# Reading an antibody interface with an HPF/RaiA family protein

The target was an HPF/RaiA family ribosome-associated protein from Chromatiaceae.

Target sequence: MSVRISGDMLALDRKIKKRINQLAAALEARFPNQPLEIQARISEEFDQLHGHRVRCELLTVAQERQQVIVREARKQAEEAIDAAFAGLKTKLRRLRTRDLGKQLKQTMLHATGT

Starting antibody Fv, numbered sequentially along each chain: VH: EVQLEQSGAELMKPGASVKISCKATGYNFTRSLFEWIKQRPGHSLEWIGEISLYSDSIYYNEKVKGKVTFTADASSNTAYMQLSSLTSEDSAVYYCARIYANDVYWGQGTTLTVSS VL: DIELTQSPATLSVTPGDSVSLSCRASQSVSNELHWYQQKSHESPRLLIKYASTLMSGIPSRFSGSGSGTDFTLSINSVETEDFGVYFCQQSGSDYSTFGGGTKLDIK

Here is the predicted structure of the unmutated complex.
Amino acid sequence: MSVRISGDMLALDRKIKKRINQLAAALEARFPNQPLEIQARISEEFDQLHGHRVRCELLTVAQERQQVIVREARKQAEEAIDAAFAGLKTKLRRLRTRDLGKQLKQTMLHATGT
Amino acid sequence: EVQLEQSGAELMKPGASVKISCKATGYNFTRSLFEWIKQRPGHSLEWIGEISLYSDSIYYNEKVKGKVTFTADASSNTAYMQLSSLTSEDSAVYYCARIYANDVYWGQGTTLTVSS
Amino acid sequence: DIELTQSPATLSVTPGDSVSLSCRASQSVSNELHWYQQKSHESPRLLIKYASTLMSGIPSRFSGSGSGTDFTLSINSVETEDFGVYFCQQSGSDYSTFGGGTKLDIK
Repeated sequence: MSVRISGDMLALDRKIKKRINQLAAALEARFPNQPLEIQARISEEFDQLHGHRVRCELLTVAQERQQVIVREARKQAEEAIDAAFAGLKTKLRRLRTRDLGKQLKQTMLHATGT
Repeated sequence: EVQLEQSGAELMKPGASVKISCKATGYNFTRSLFEWIKQRPGHSLEWIGEISLYSDSIYYNEKVKGKVTFTADASSNTAYMQLSSLTSEDSAVYYCARIYANDVYWGQGTTLTVSS
Repeated sequence: DIELTQSPATLSVTPGDSVSLSCRASQSVSNELHWYQQKSHESPRLLIKYASTLMSGIPSRFSGSGSGTDFTLSINSVETEDFGVYFCQQSGSDYSTFGGGTKLDIK
């Protein structure tokens, strides 16, 4: 498992980096048969409606070379990071369920074709 | 244009303590990560640690734990590094660097000389 | 600790030459490698963050490349203002470390 952290210089904050690494490790544990290379980009932004926010963008490539992107923004960096990883987990879980469904259909078709 | 102003040079005796200040100007002090870096004559830069007012955290290089203490005072926009039990190996230029708004701002450095 | 080895230790060039400075890490630091310039009696100045991202206000003749353990700072057509010492810094581990520096001298 590897996570690549970049973006604004805020990403150098060691507490922020430790949180990202912790969440990436937890995600790897939930998907042990799927090698994940996660890019995490941390940036500051100003939203006219919500004011100053931190954006966490997560990018990974799932099975079948499908790109998965999650973007979350919050007033606090840790909140944005937590929300982004929760969203990524949900998307990866959804894709895994879809793939298992496809595999079951293929297996059933082959078993009945004899 | 000066973003960080460090306290002046210090001449100290072994065993003493010193507190180096790093005063920030400009934008919001509390959205800052401060790095402290040591440079001995003829040597490379050495990371001492960081204090983040953004994440409310402090991290020290393990090699300097017990010698160094970081503090900050938001009312004066100043970060501090205290060095204790000084030895000649502490003689160096000390820099603070403020990470803010996707940039890094360096103080001018504080020369510390520890001599018997 | 992750050791950063910079080479060459000194590089003598004429203005207008193009140069490449090497920084090699003892273990992978992913993209968390940053380049600084330090002129005599001055504070360091960040040139490139995250291996290849040029900082605002830094001339476009500077560029960075690499990932993992091998990194390069390139200066295309060196100018007299570029002379000084260049340091690489890694932030990929719990302890940040710096390389020993490459001194860029005028020939």

All structures and binding effects here were predicted rather than measured, and could be mistaken.

## The VH loops and VL position 32

The first mutant combined Y to N at position 54, S to Y at position 55 and I to N at position 99, all in VH, and it severely compromised predicted affinity. VH Y54 had rested against target L10, I16 and A77, whereas N54 made no lasting contact. VH Y55 took over that patch but gave up the serine's hydrogen bond to target D13. VH N99 kept target M9 and lost L12. Placing small polar residues against hydrophobic ones probably hurt, although the substitutions were not separated. The starting sequence remained the working design.

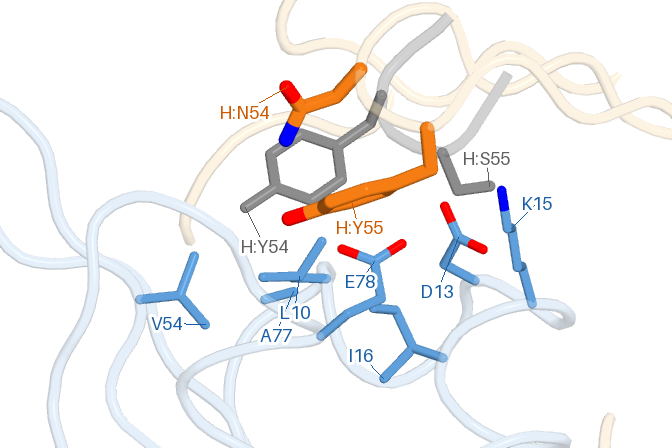
VH S to Y at position 55 and Y to N at position 54 near target L10, D13, I16 and A77, with old side chains gray, new ones orange and target residues blue. In every panel, a dashed line is a polar contact in that particular model; a bond that most other predictions lack is treated as absent in the text.

Judged against the working design, E to Q at VL position 32 improved predicted binding. The glutamate had formed a salt bridge with target K17, while the glutamine hydrogen-bonded to the backbone of target I5. VL N31 and Y50 also gained bonds to the target backbone, at I5 and D8 respectively. An amide can donate a hydrogen bond as well as accept one, which may have suited this strand better than a carboxylate did. The substitution was carried forward.

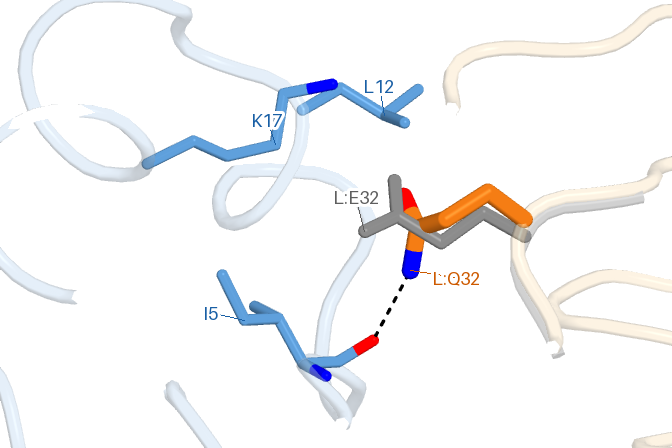
VL E to Q at position 32, with target I5, L12 and K17.

## CDR-H3 and the neighbouring VL loops

The mutant with A to R at VH position 101 showed essentially no change in predicted affinity. The alanine had only grazed target E44, and the arginine bonded to it through its backbone. No salt bridge appeared despite the opposite charges, which may be why the larger side chain added little. It was not kept.

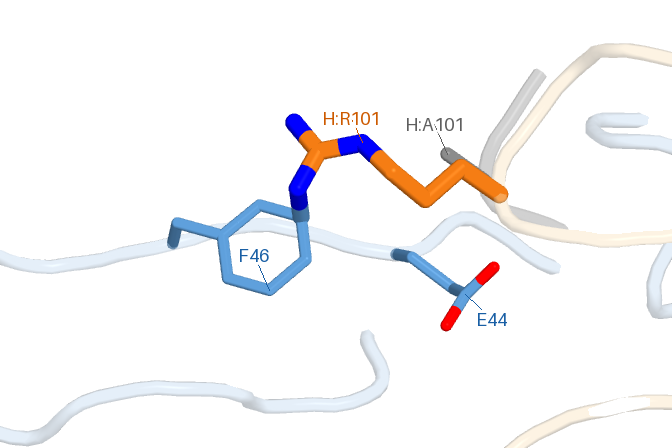
VH A to R at position 101, with target E44 and F46.

Pairing A to G at VH position 101 with Y to L at VL position 50 was predicted to raise affinity. VH G101 made a backbone-to-backbone hydrogen bond with target M9, perhaps because glycine's flexibility let the loop settle closer. VL L50 preserved the tyrosine's contacts with target S6 and L12, though not its bond to the D8 backbone. VL S30 gained a bond to the backbone of target V3, while VL Q32 lost its bond to I5. Neither substitution could be credited alone, and both entered the working design.

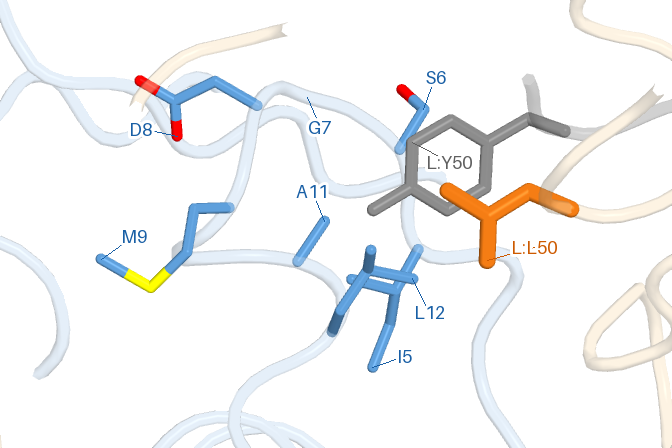
VL Y to L at position 50, with target S6, D8, M9 and L12.

The N to S substitution at VH position 102 spared predicted affinity. The asparagine had lain against target D8, which the shorter serine scarcely reached, suggesting that this contact contributed little. The asparagine stayed.

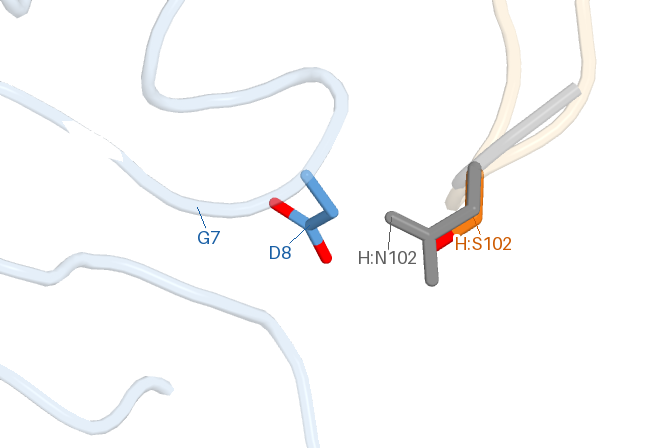
VH N to S at position 102, with target G7 and D8.

Relative to the working design, S to H at position 30 and S to R at position 96, both in VL, greatly diminished predicted binding. VL S30 had bonded to the backbone of target V3, and VL S96 had brushed target R14. The mutant could not be placed reliably on the target, so its contacts were unknown. An arginine beside R14 could have caused crowding or repulsion, but the histidine might also have been responsible. Both were dropped.

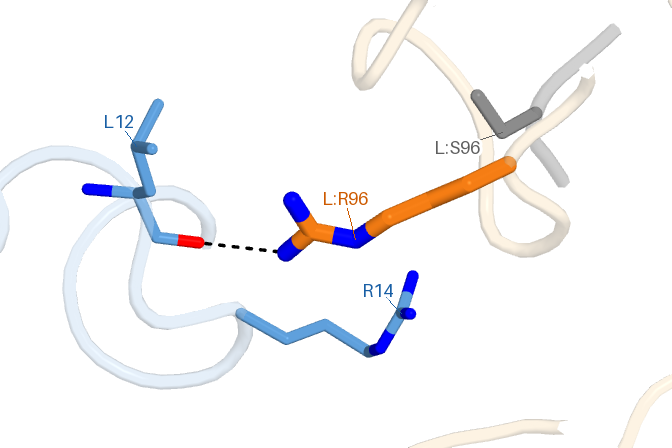
VL S to R at position 96, with target L12 and R14.

A mutant carrying N to D at position 28 and N to S at position 102, both in VH, gave no appreciable change in computed affinity. Position 28 had no persistent contact as either residue, and S102 again only skimmed target D8. The added charge apparently lay too far out to matter, and the working design stood.

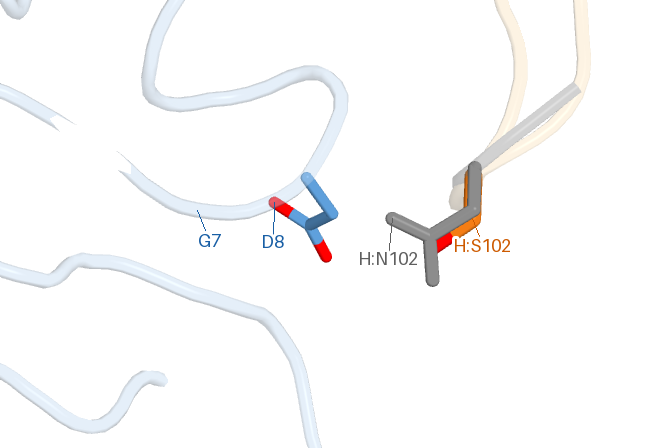
VH N to S at position 102, beside target G7 and D8.

## Around target M9, L12 and K17

On its own, I to L at VH position 99 was expected to leave affinity intact. Both isomers nestled against target M9 and L12. The neighbours rearranged, with VH V104 and VL M55 meeting M9 as VH L33 and Y54 withdrew from it. The site seemed to accept either aliphatic shape, and the substitution was not adopted here.

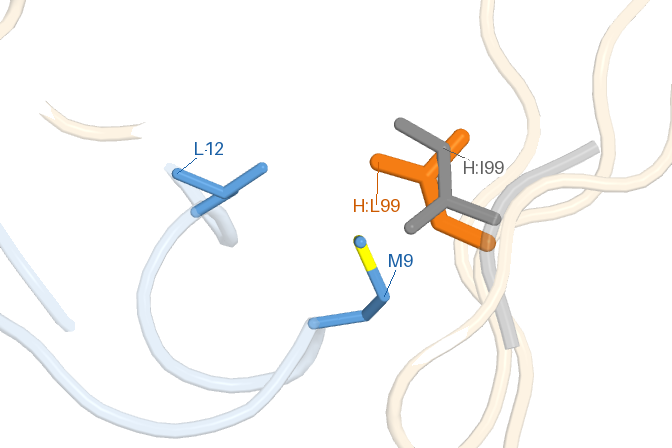
VH I to L at position 99, with target M9 and L12.

Combining D to W at VH position 56, Q to K at VL position 32 and S to W at VL position 96 sharply compromised predicted affinity. In the working design, VL Q32 hydrogen-bonded to target K17, while VH D56 and VL S96 lay at the fringes of target K15 and R14. No dependable binding geometry emerged for the mutant. Lysine facing K17 may have been repelled, and either tryptophan may have been too bulky. None was retained.

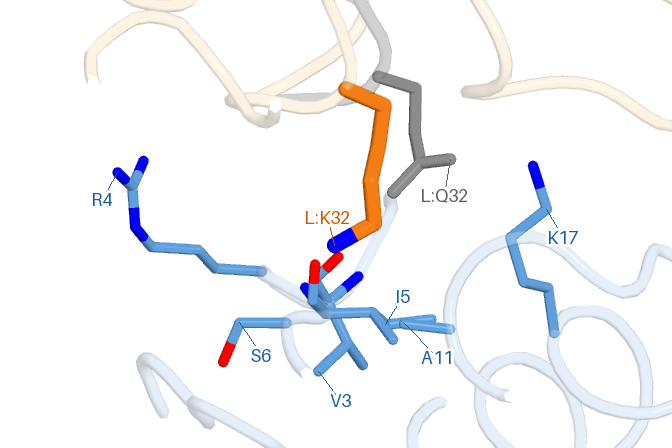
VL Q to K at position 32, with the mutant laid onto the earlier design's pose near target I5, S6 and K17.

Compared with the working design, L to Y at VH position 33, together with S to D at position 52 and S to F at position 91 in VL, weakened predicted binding. VH L33 had leaned on target M9 and L12. The tyrosine instead met L10 and D13 and bonded to the M9 backbone, and VH I99 also lost L12. VL F91 reached target R14 and kept its backbone bond to K17, but lacked the serine's side-chain bond. VL position 52 stayed marginal to target R4. Uncovering L12 and removing a partner of K17 were plausible costs, and the mutant was set aside.

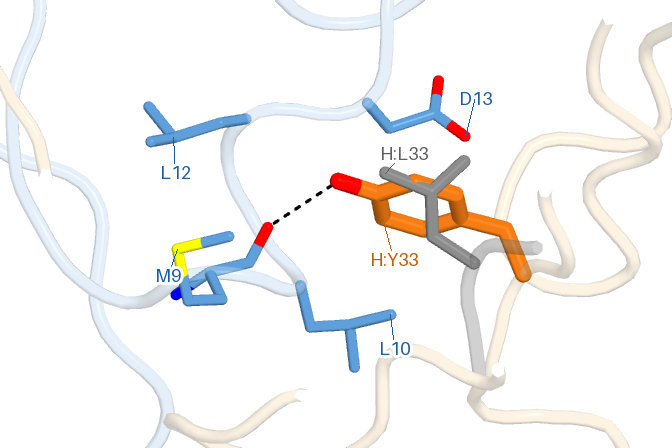
VH L to Y at position 33, with target M9, L10, L12 and D13.

## VL position 50 and CDR-H2

The mutant with S to I at VH position 57, I to L at VH position 99 and L to F at VL position 50 showed a gain in predicted affinity. VL F50 kept the leucine's contacts with target S6 and L12 and extended across I5 and A11. VH I57 lay against target K15 as the serine had, and VH L99 held M9 and L12. VL Q32 regained its bond to the target I5 backbone, although VH R31 lost its salt bridge to target E44. The broad aromatic face offered the likeliest explanation, since L99 alone had been neutral, but its effect was not isolated. All three joined the working design.

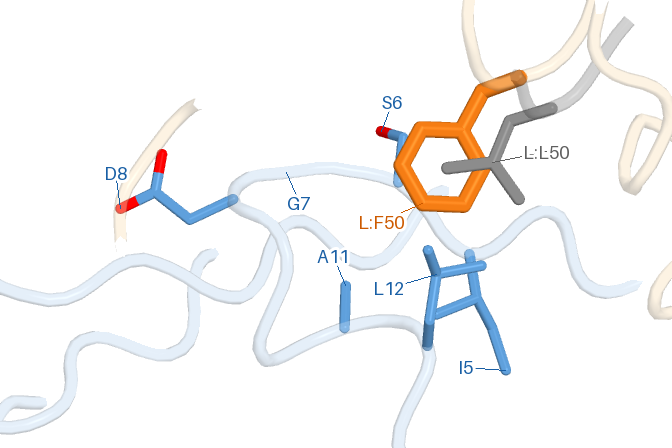
VL L to F at position 50, with target I5, S6, A11 and L12.

In VL, F to V at position 50 with S to H at position 96 was expected to lower affinity. Valine hardly reached the target surface at I5, S6 and L12 that the ring had covered, and histidine lost the serine's slight contact with target R14. VH L99 also let go of target L12, and the salt bridge from VL D94 to target K18 disappeared. This fitted a need for a larger side chain at position 50, though the histidine could have shared the blame. Neither was kept.

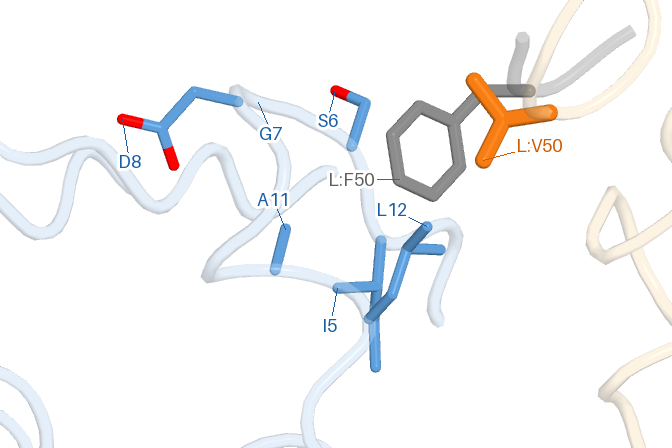
VL F to V at position 50, with target I5, S6, A11 and L12.

The substitutions Y to V at VH position 54 and D to N at VL position 94 together spared predicted affinity. Valine retained target L10 but lost I16 and A77, including the tyrosine's bond to the A77 backbone. VL N94 kept its backbone bond to target R14 without the salt bridge to K18. The contacts did not explain why these losses cost so little. The working design was unchanged.

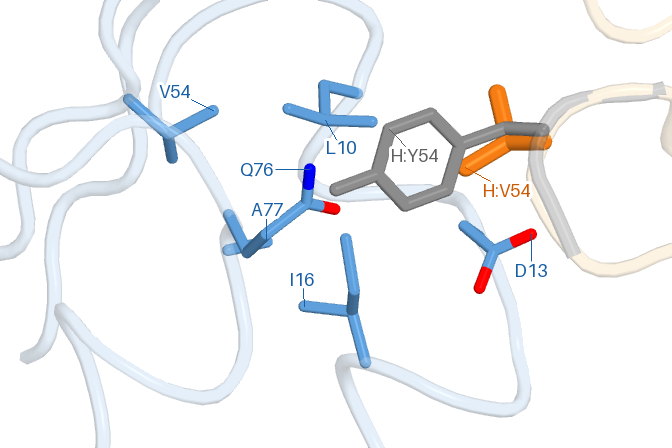
VH Y to V at position 54, with target L10, I16 and A77.

## Around target D8 and D13

Judged against this working design, N to S at VH position 102 again conferred no real change in predicted binding. Both residues made only glancing contact with target D8 and M9, and VL F50 slipped off target A11 without evident cost. The asparagine was retained.

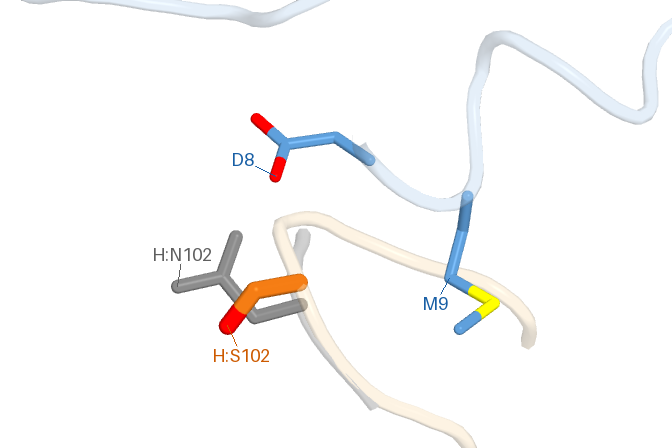
VH N to S at position 102, with target D8 and M9.

The mutant with L to H at VH position 33, S to D at VH position 55 and S to W at VL position 30 showed a large loss in predicted affinity. VH H33 gained a hydrogen bond to target D13 but abandoned L12. VH S55 had bonded to D13 and touched target K15, whereas aspartate put a negative charge beside D13. VL W30 spread over target M1, V3 and R4, where the serine had made little contact. Repulsion and the loss at L12 probably outweighed any benefit from that extra surface. The mutant was discarded.

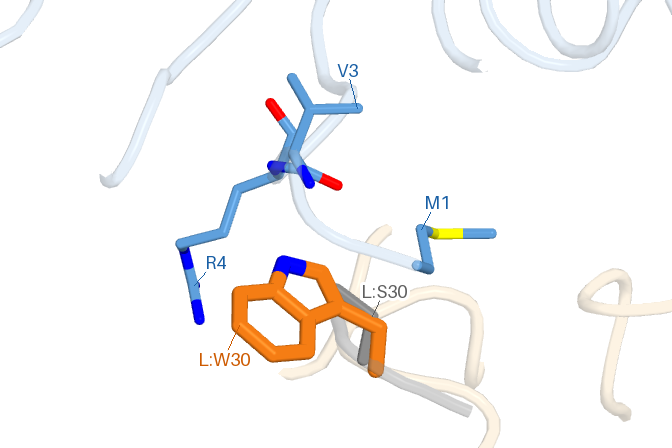
VL S to W at position 30, with target M1, V3 and R4.

## The whole interface

The best design overall carried S to I at position 57, I to L at position 99 and A to G at position 101 in VH, with E to Q at position 32 and Y to F at position 50 in VL. It was predicted to bind far better than the start, with a confidently modelled interface.

Final design: VH: EVQLEQSGAELMKPGASVKISCKATGYNFTRSLFEWIKQRPGHSLEWIGEISLYSDIIYYNEKVKGKVTFTADASSNTAYMQLSSLTSEDSAVYYCARLYGNDVYWGQGTTLTVSS VL: DIELTQSPATLSVTPGDSVSLSCRASQSVSNQLHWYQQKSHESPRLLIKFASTLMSGIPSRFSGSGSGTDFTLSINSVETEDFGVYFCQQSGSDYSTFGGGTKLDIK

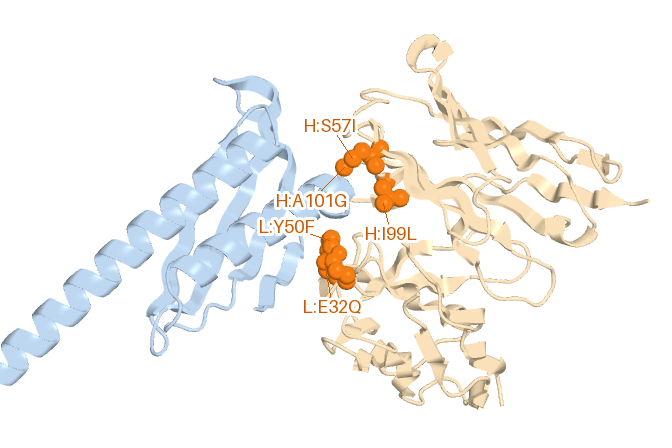
The final complex, with the target pale blue, the binder pale orange and side chains that differ from the start as orange spheres.

The predictions favored hydrophobic cover over target M9 and L12, supplied by leucine at VH 33, leucine or isoleucine at VH 99, valine at VH 104 and a large side chain such as phenylalanine at VL 50. Around this centre they favored hydrogen bonds to the target backbone, from glutamine at VL 32, the only substitution to help by itself, and glycine at VH 101. The target's charges were met by complementary groups: VH S52 and S55 at D13, VH E50 at R14, and VL Q32 at K17. VH 28 and 102 tolerated the polar replacements tried, while VH 54 accepted valine alongside asparagine at VL 94.

The predictions disfavored mutants that put like charges beside target D13 or K17, polar groups at VH 33 or 99, a small side chain at VL 50, or something larger than serine at VL 96. Each of these cautions was inferred from combined substitutions.